The target is a YCII-related domain-containing protein from Micrococcales: MSDDGRPSNLTSPDERTTSPTTDRYDESEDDMPEDDLPETVWFALQHSRGPTVPAGTAVADDPGIAEHYAFLRRRLAAGQLVAAGPLADEPGAGLTVLAVDTLDEAERLATRDDQSVVAGVLTVRVRPWRVVLRGSAR

The starting binder is a nanobody, numbered sequentially along its chain: EVQLVESGGGLVQTGDSLRLSCAASGSFDDFTATAWFRQAPGKQRELVARVTYNGSTYYADFAKVRFTISRDTAKQTVYLQMSSLRPEDTAVYYCAVVTPRLSYWGQGTQVTVSS

Predicted complex (target, then binder):
Amino acid sequence: MSDDGRPSNLTSPDERTTSPTTDRYDESEDDMPEDDLPETVWFALQHSRGPTVPAGTAVADDPGIAEHYAFLRRRLAAGQLVAAGPLADEPGAGLTVLAVDTLDEAERLATRDDQSVVAGVLTVRVRPWRVVLRGSAR
Amino acid sequence: EVQLVESGGGLVQTGDSLRLSCAASGSFDDFTATAWFRQAPGKQRELVARVTYNGSTYYADFAKVRFTISRDTAKQTVYLQMSSLRPEDTAVYYCAVVTPRLSYWGQGTQVTVSS
Repeated sequence: MSDDGRPSNLTSPDERTTSPTTDRYDESEDDMPEDDLPETVWFALQHSRGPTVPAGTAVADDPGIAEHYAFLRRRLAAGQLVAAGPLADEPGAGLTVLAVDTLDEAERLATRDDQSVVAGVLTVRVRPWRVVLRGSAR
Repeated sequence: EVQLVESGGGLVQTGDSLRLSCAASGSFDDFTATAWFRQAPGKQRELVARVTYNGSTYYADFAKVRFTISRDTAKQTVYLQMSSLRPEDTAVYYCAVVTPRLSYWGQGTQVTVSS
């Protein structure tokens, strides 16, 4: 049984003459073009100023931010870091992109390994990012 | 849902000590740090101290020598021990707990330090 024939993910609009075959009660995966490539999923970590940074102190000046850079160095050493840096349009905002296998792993790294997040110096939102196009721009 | 209740505030004299307590109820599994803030009339709320679940602390400059933050994880309680109180320490003191995404705050407890 090499076909993943569940009918879960349908479905072109009815006006096309799509065959209602296959893969059965798991939906419509058979309708995908045959030249689709497997997609890569990376994880975007969006950071913002955290609630424990003192009033009048920039996030970059809070001593706890050093732990964020330590976190990034660990991800780089582990081969998990795609890119990271501050977002230039908002003080304290940042973006880190991780190449890890699962959302759970990305969440654990982002929320438990990053001690700046643990301390509330940064907040983080972890978002799976489906990489459908990848350029080589410098 | 998390509820925080501060207690231990009151009227004291310059030089006195006071211990504030913050009892937390509800699910605590995701909390990574706790903190104390204060707000005097007409001023911005300012950080006093924070402590992480693994014991790392940070204090504002005005608090480094005179105040100590601690937590008792078995009782789900955070403390602020304040010593050598001065009139400028007069404020409403707020407890906060934080997760990676959110913060939760108590209603505050008044500390008033008289000459």

The site combines a target loop carrying Pro51, Thr52 and Pro54, a patch around Asp62 and Pro63, helical residues including Glu107, Thr111, Val117, Val118 and Ala119, and a strand containing Val124. All three of the nanobody's binding loops, CDR1 to CDR3, reach it. Every structure and outcome here is computed, and none has been tested at the bench. Each variant is compared with the working design, the best so far, and mutations always refer to the binder.

Q: What does Ala35Ser + Arg50Lys + Thr52His do? In CDR1, Ala35 grazes target Thr52. In CDR2, Arg50 hydrogen-bonds to that threonine and forms a salt bridge with target Asp62, while the binder's own Thr52 rests against target Val118 and Ala119.

A: The variant ranks far lower, with no reliable binding pose. Lysine keeps the charge but may not reproduce arginine's hydrogen bonds, and histidine may crowd its neighbors. Any of the mutations could be responsible.

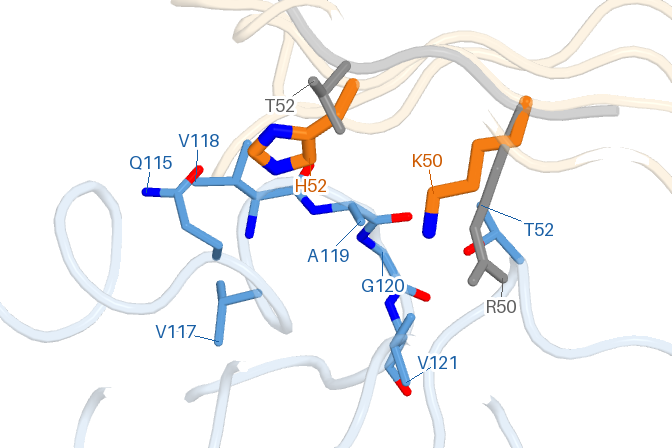
Arg50Lys and Thr52His overlaid on the earlier pose, with old side chains gray, new ones orange and target residues, including Thr52, Val118 and Ala119, blue. Each close-up shows one of several predicted models, with close polar atoms joined by dashes; only those that persist from model to model count as bonds in the text.

Q: How about Thr34Ser, at a CDR1 position with no consistent target contact?

A: It ranks higher and joins the working design. Serine makes no consistent contact either, so the interface does not explain the gain. Losing a methyl group might subtly change how the loop sits.

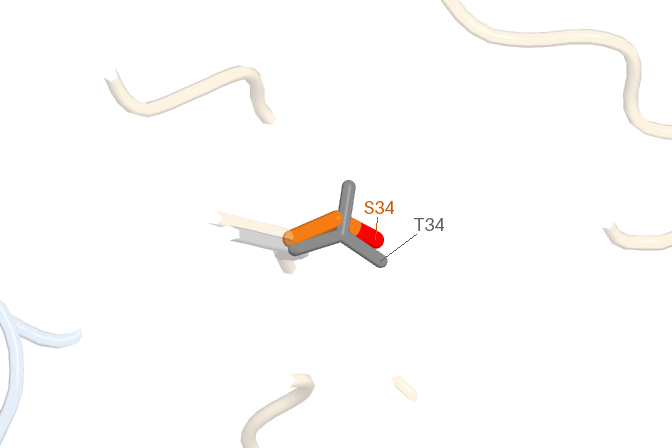
Thr34Ser, with no target residue near enough to show.

Q: What happens with Thr32Ile? This CDR1 threonine lies against target Val118 and hydrogen-bonds to its backbone.

A: The design falls far down the ranking, and its placement becomes uncertain. Isoleucine is branched like threonine, but larger and without a hydroxyl. A small hydrogen-bonding side chain probably suits this spot better than extra hydrophobic surface.

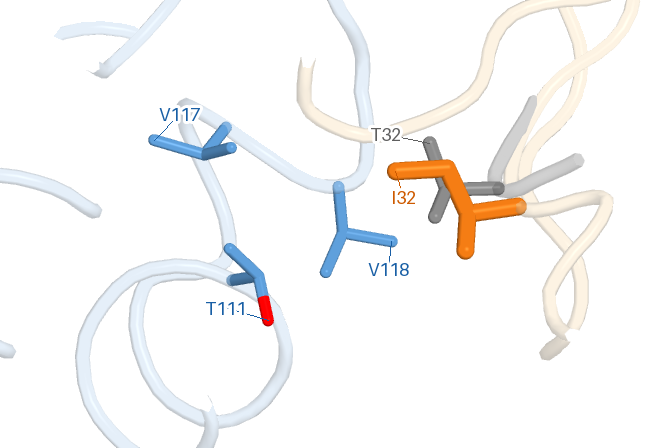
Thr32Ile beside target Thr111, Val117 and Val118.

Q: And Thr32His + Val98Ser + Arg101Tyr? Besides Thr32's hold on target Val118, this involves CDR3, where Val98 touches target Pro51 and Arg101 pairs with target Glu107.

A: This ranks far lower, and no dependable complex emerges. Replacing Thr32 was already costly by itself, which makes histidine a suspect. The two CDR3 mutations cannot be judged separately here.

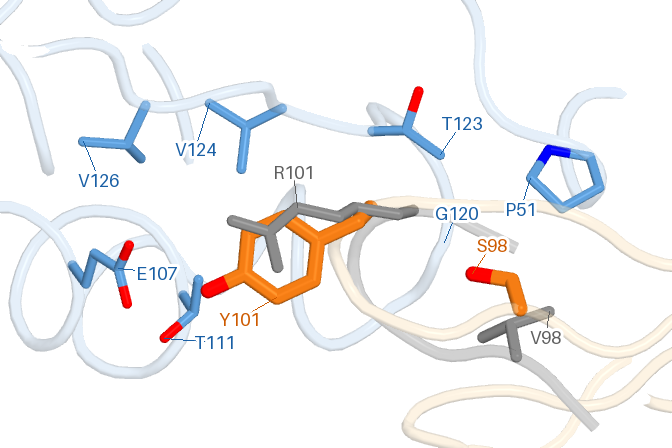
Arg101Tyr and Val98Ser near target Pro51, Glu107 and Thr111.

Q: How does Tyr53Ser + Val98Tyr + Arg101Leu fare? Tyr53, in CDR2, leans on target Val118, while Val98 and Arg101 meet target Pro51 and Glu107.

A: It lands far below the working design, without a convincing pose. Leucine offers the glutamate no polar partner, and tyrosine may be too bulky at 98, though neither idea is tested alone.

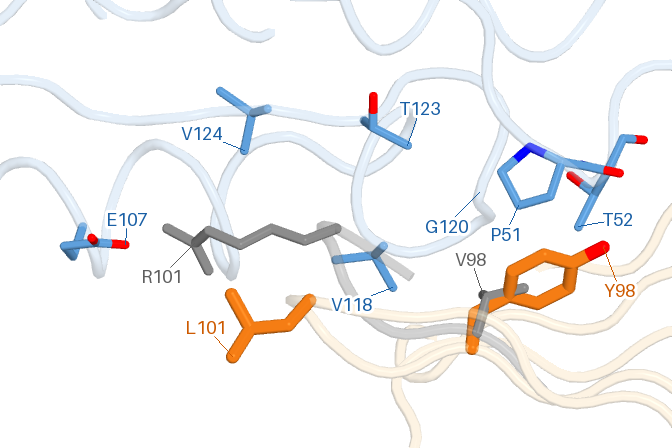
Arg101Leu and Val98Tyr overlaid on the earlier pose, near target Pro51 and Glu107.

Q: What about Thr32Glu + Thr52Phe + Ser103Thr? Both binder threonines touch target Val118, the one at 52 also reaches target Ala119, and Ser103 in CDR3 sits against target Pro51.

A: The ranking is far lower, and the binder cannot be placed with confidence. All three side chains grow, so crowding is plausible. Glutamate also brings a charge to a largely nonpolar patch.

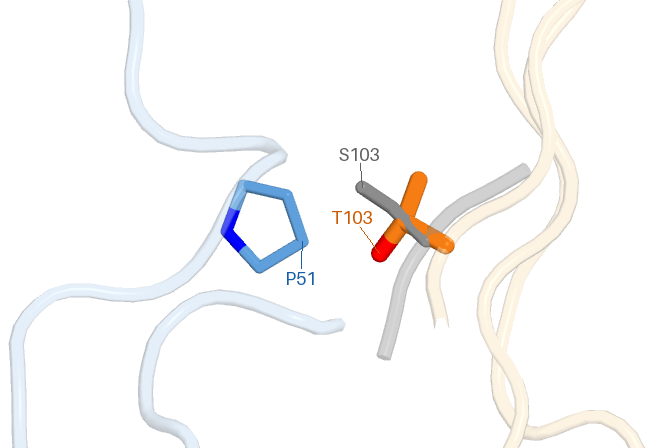
Ser103Thr overlaid on the earlier pose, beside target Pro51.

Q: What comes of Ala33Ile + Arg50Met + Pro100Trp? Ala33, in CDR1, touches target Ala119, and Arg50 engages target Thr52 and Asp62. Pro100, in CDR3, nestles against target Thr111 and Val117, with a backbone hydrogen bond to target Val124.

A: The variant ranks far lower and has no trustworthy pose. Methionine cannot make the salt bridge, and the larger residues at 33 and 100 may not fit. These effects cannot be untangled.

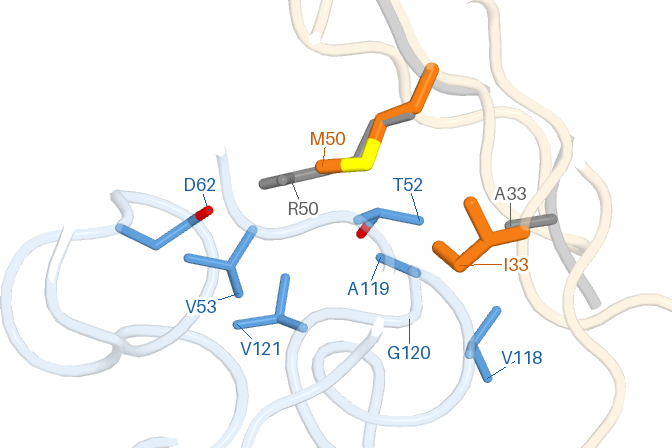
Arg50Met and Ala33Ile overlaid on the earlier pose, near target Thr52, Asp62 and Ala119.

Q: Where does Arg50His + Tyr53Trp + Pro100Leu land? The original residues meet target Thr52 and Asp62, Val118, and the Thr111, Val117 and Val124 patch, respectively.

A: Far lower, with the binding geometry unresolved. Histidine is shorter than arginine and mostly neutral, so it is probably a poor partner for target Asp62. Losing proline could also loosen CDR3, and tryptophan's part is unknown.

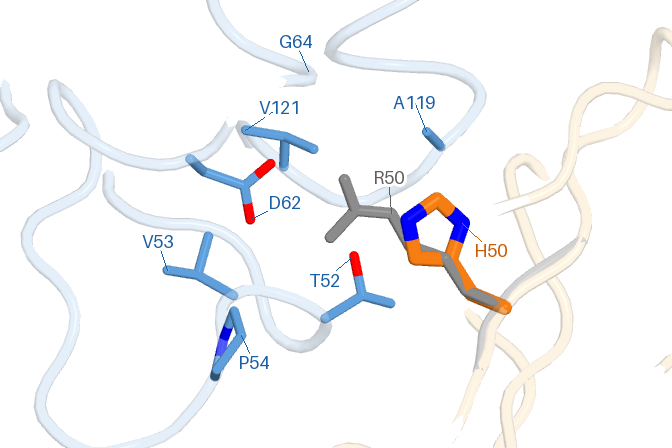
Arg50His overlaid on the earlier pose, near target Thr52 and Asp62.

Q: Does Asp29Ser matter? This CDR1 aspartate has no regular partner on the target.

A: The ranking is essentially unchanged, so the working design keeps Asp29. Serine finds no partner either, and the charge here appears to matter little.

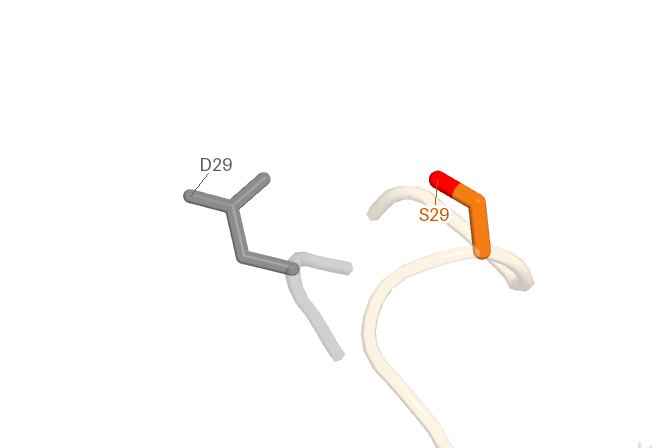
Asp29Ser with the old binder overlaid on the new pose and no target residue close enough to draw.

Q: What is the effect of Tyr53Asp + Arg101Tyr + Ser103Gly? Going in, Tyr53 touches target Val118, Arg101 forms a salt bridge with target Glu107, and Ser103 contacts target Pro51.

A: It ranks higher, and all three mutations are carried forward. Asp53 trades the valine contact for a salt bridge with target Arg112. Tyr101 hydrogen-bonds to target Glu107 and lies against target Thr111, serving a polar and a nonpolar role at once. Gly103 only brushes target Pro51, while the binder's framework residue Phe37 gains contact with target Thr52.

No single mutation can claim the gain. Still, Arg101Tyr also appeared in a variant that ranked far lower, a reminder that a workable mutation can be hidden by its companions.

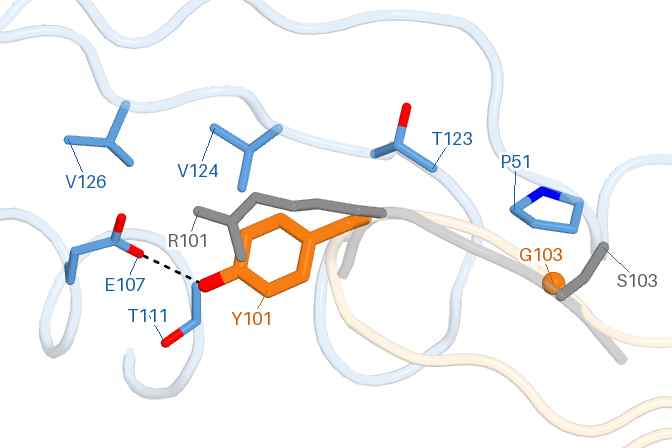
Arg101Tyr and Ser103Gly near target Pro51, Glu107 and Thr111.

Q: How does Arg50Thr + Pro100Leu + Leu102Asn compare? Arg50 meets target Thr52 and Asp62, Pro100 meets target Thr111, Val117 and Val124, and Leu102 in CDR3 skims target Pro51 and Thr123.

A: It ranks far lower, and the prediction gives no credible arrangement. Losing arginine's charge and reach, or proline's rigid ring, seems a likelier cause than changing the lightly engaged Leu102.

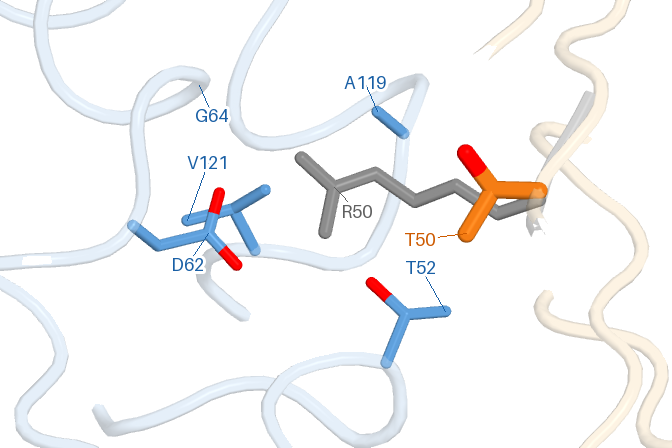
Arg50Thr overlaid on the earlier pose, near target Thr52 and Asp62.

Q: What of Arg50Leu + Tyr58Asn + Pro100Ala? Arg50 and Pro100 have the partners just described, and Tyr58 in CDR2 rests on target Pro63.

A: The ranking drops a long way, and the pose is in doubt. Alanine is too small to crowd anything, so proline's shape may be what counts at 100. However, the salt bridge to target Asp62 and the aromatic ring at 58 are removed too, and either could account for the result.

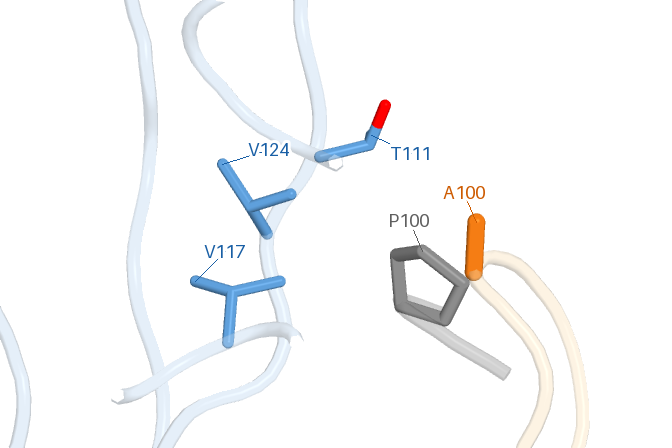
Pro100Ala overlaid on the earlier pose, beside target Thr111, Val117 and Val124.

Q: What does Gly103Phe do, where glycine makes only glancing contact with target Pro51?

A: This variant ranks far lower. The new ring does settle against target Pro51, but Val98 loses that same proline, Phe37 loses target Thr52, and Tyr101 loses its hydrogen bond to target Glu107. The bulk probably shifts the binder, buying a local contact at the expense of the wider fit.

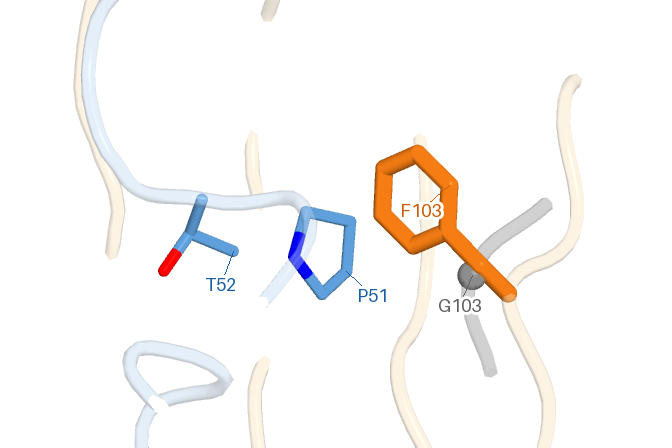
Gly103Phe beside target Pro51 and Thr52.

Q: How about Phe28Trp + Asn54Ser + Val98Ala? Phe28 in CDR1 has no lasting target contact, Asn54 in CDR2 hydrogen-bonds to target Gln115, and Val98 touches target Pro51.

A: The trio ranks higher and enters the working design. Neither Trp28 nor Ser54 consistently touches the target, so the bond to Gln115 appears dispensable. Ala98 still meets target Pro51, while Ala35 now presses on target Thr52 and Phe37 reaches target Val53. The smaller residue at 98 may let that target loop sit closer, though no variant isolates it.

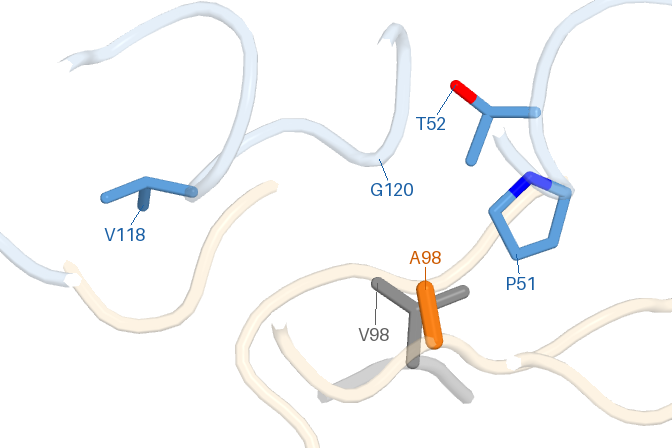
Val98Ala near target Pro51, Thr52, Val118 and Gly120.

Q: What happens with Tyr58Leu, where the tyrosine lies against target Pro63?

A: It ranks about the same, and Tyr58 stays. Leucine keeps the contact, suggesting that nonpolar surface is enough here.

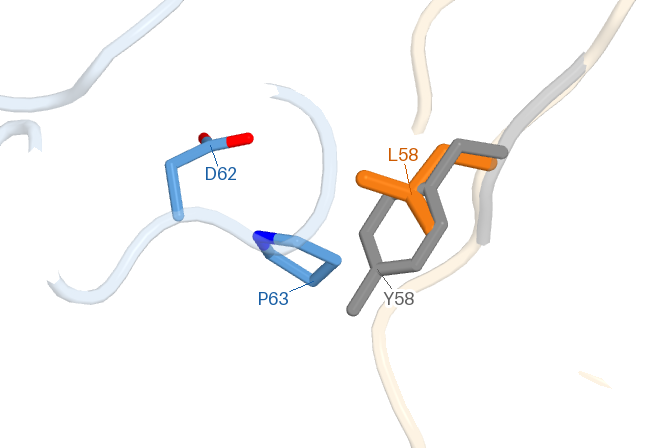
Tyr58Leu beside target Asp62 and Pro63.

The best design overall carries Phe28Trp + Thr34Ser + Tyr53Asp + Asn54Ser + Val98Ala + Arg101Tyr + Ser103Gly. It ranks far higher than the start, with a confidently predicted interface.

Its sequence is: EVQLVESGGGLVQTGDSLRLSCAASGSWDDFTASAWFRQAPGKQRELVARVTDSGSTYYADFAKVRFTISRDTAKQTVYLQMSSLRPEDTAVYYCAVATPYLGYWGQGTQVTVSS

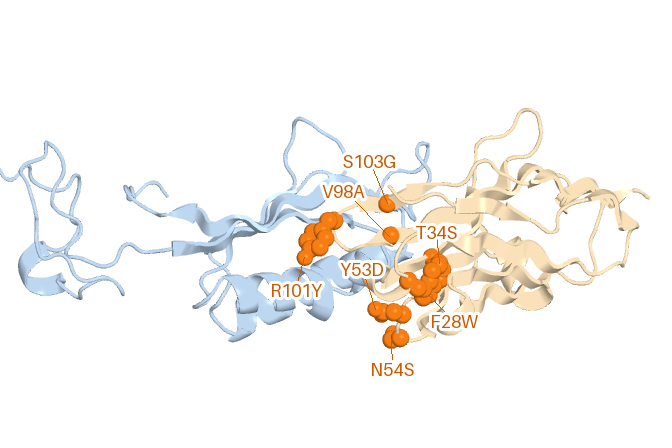
The final complex, with the target pale blue, the binder pale orange and side chains that differ from the start as orange spheres.

So what does this target want? The predictions favor a small, hydrogen-bonding threonine at binder position 32 against target Val118, with compact Ala33 and Thr52 alongside. They favor keeping Arg50 for target Asp62 and Pro100 for target Thr111, Val117 and Val124, although those two were only ever replaced along with other residues. The best design also offers an acid at 53 to target Arg112 and a tyrosine at 101 to target Glu107 and Thr111. At 58, tyrosine or leucine can cover target Pro63.

Around the target loop from Pro51 to Pro54, the predictions favor small residues at binder positions 98 and 103, which seem to leave room for the binder's Ala35, Phe37, Leu47 and Trp105 to make contact. The things to avoid are bulk at 103, larger replacements for Thr32, and combinations that sacrifice Arg50 or Pro100.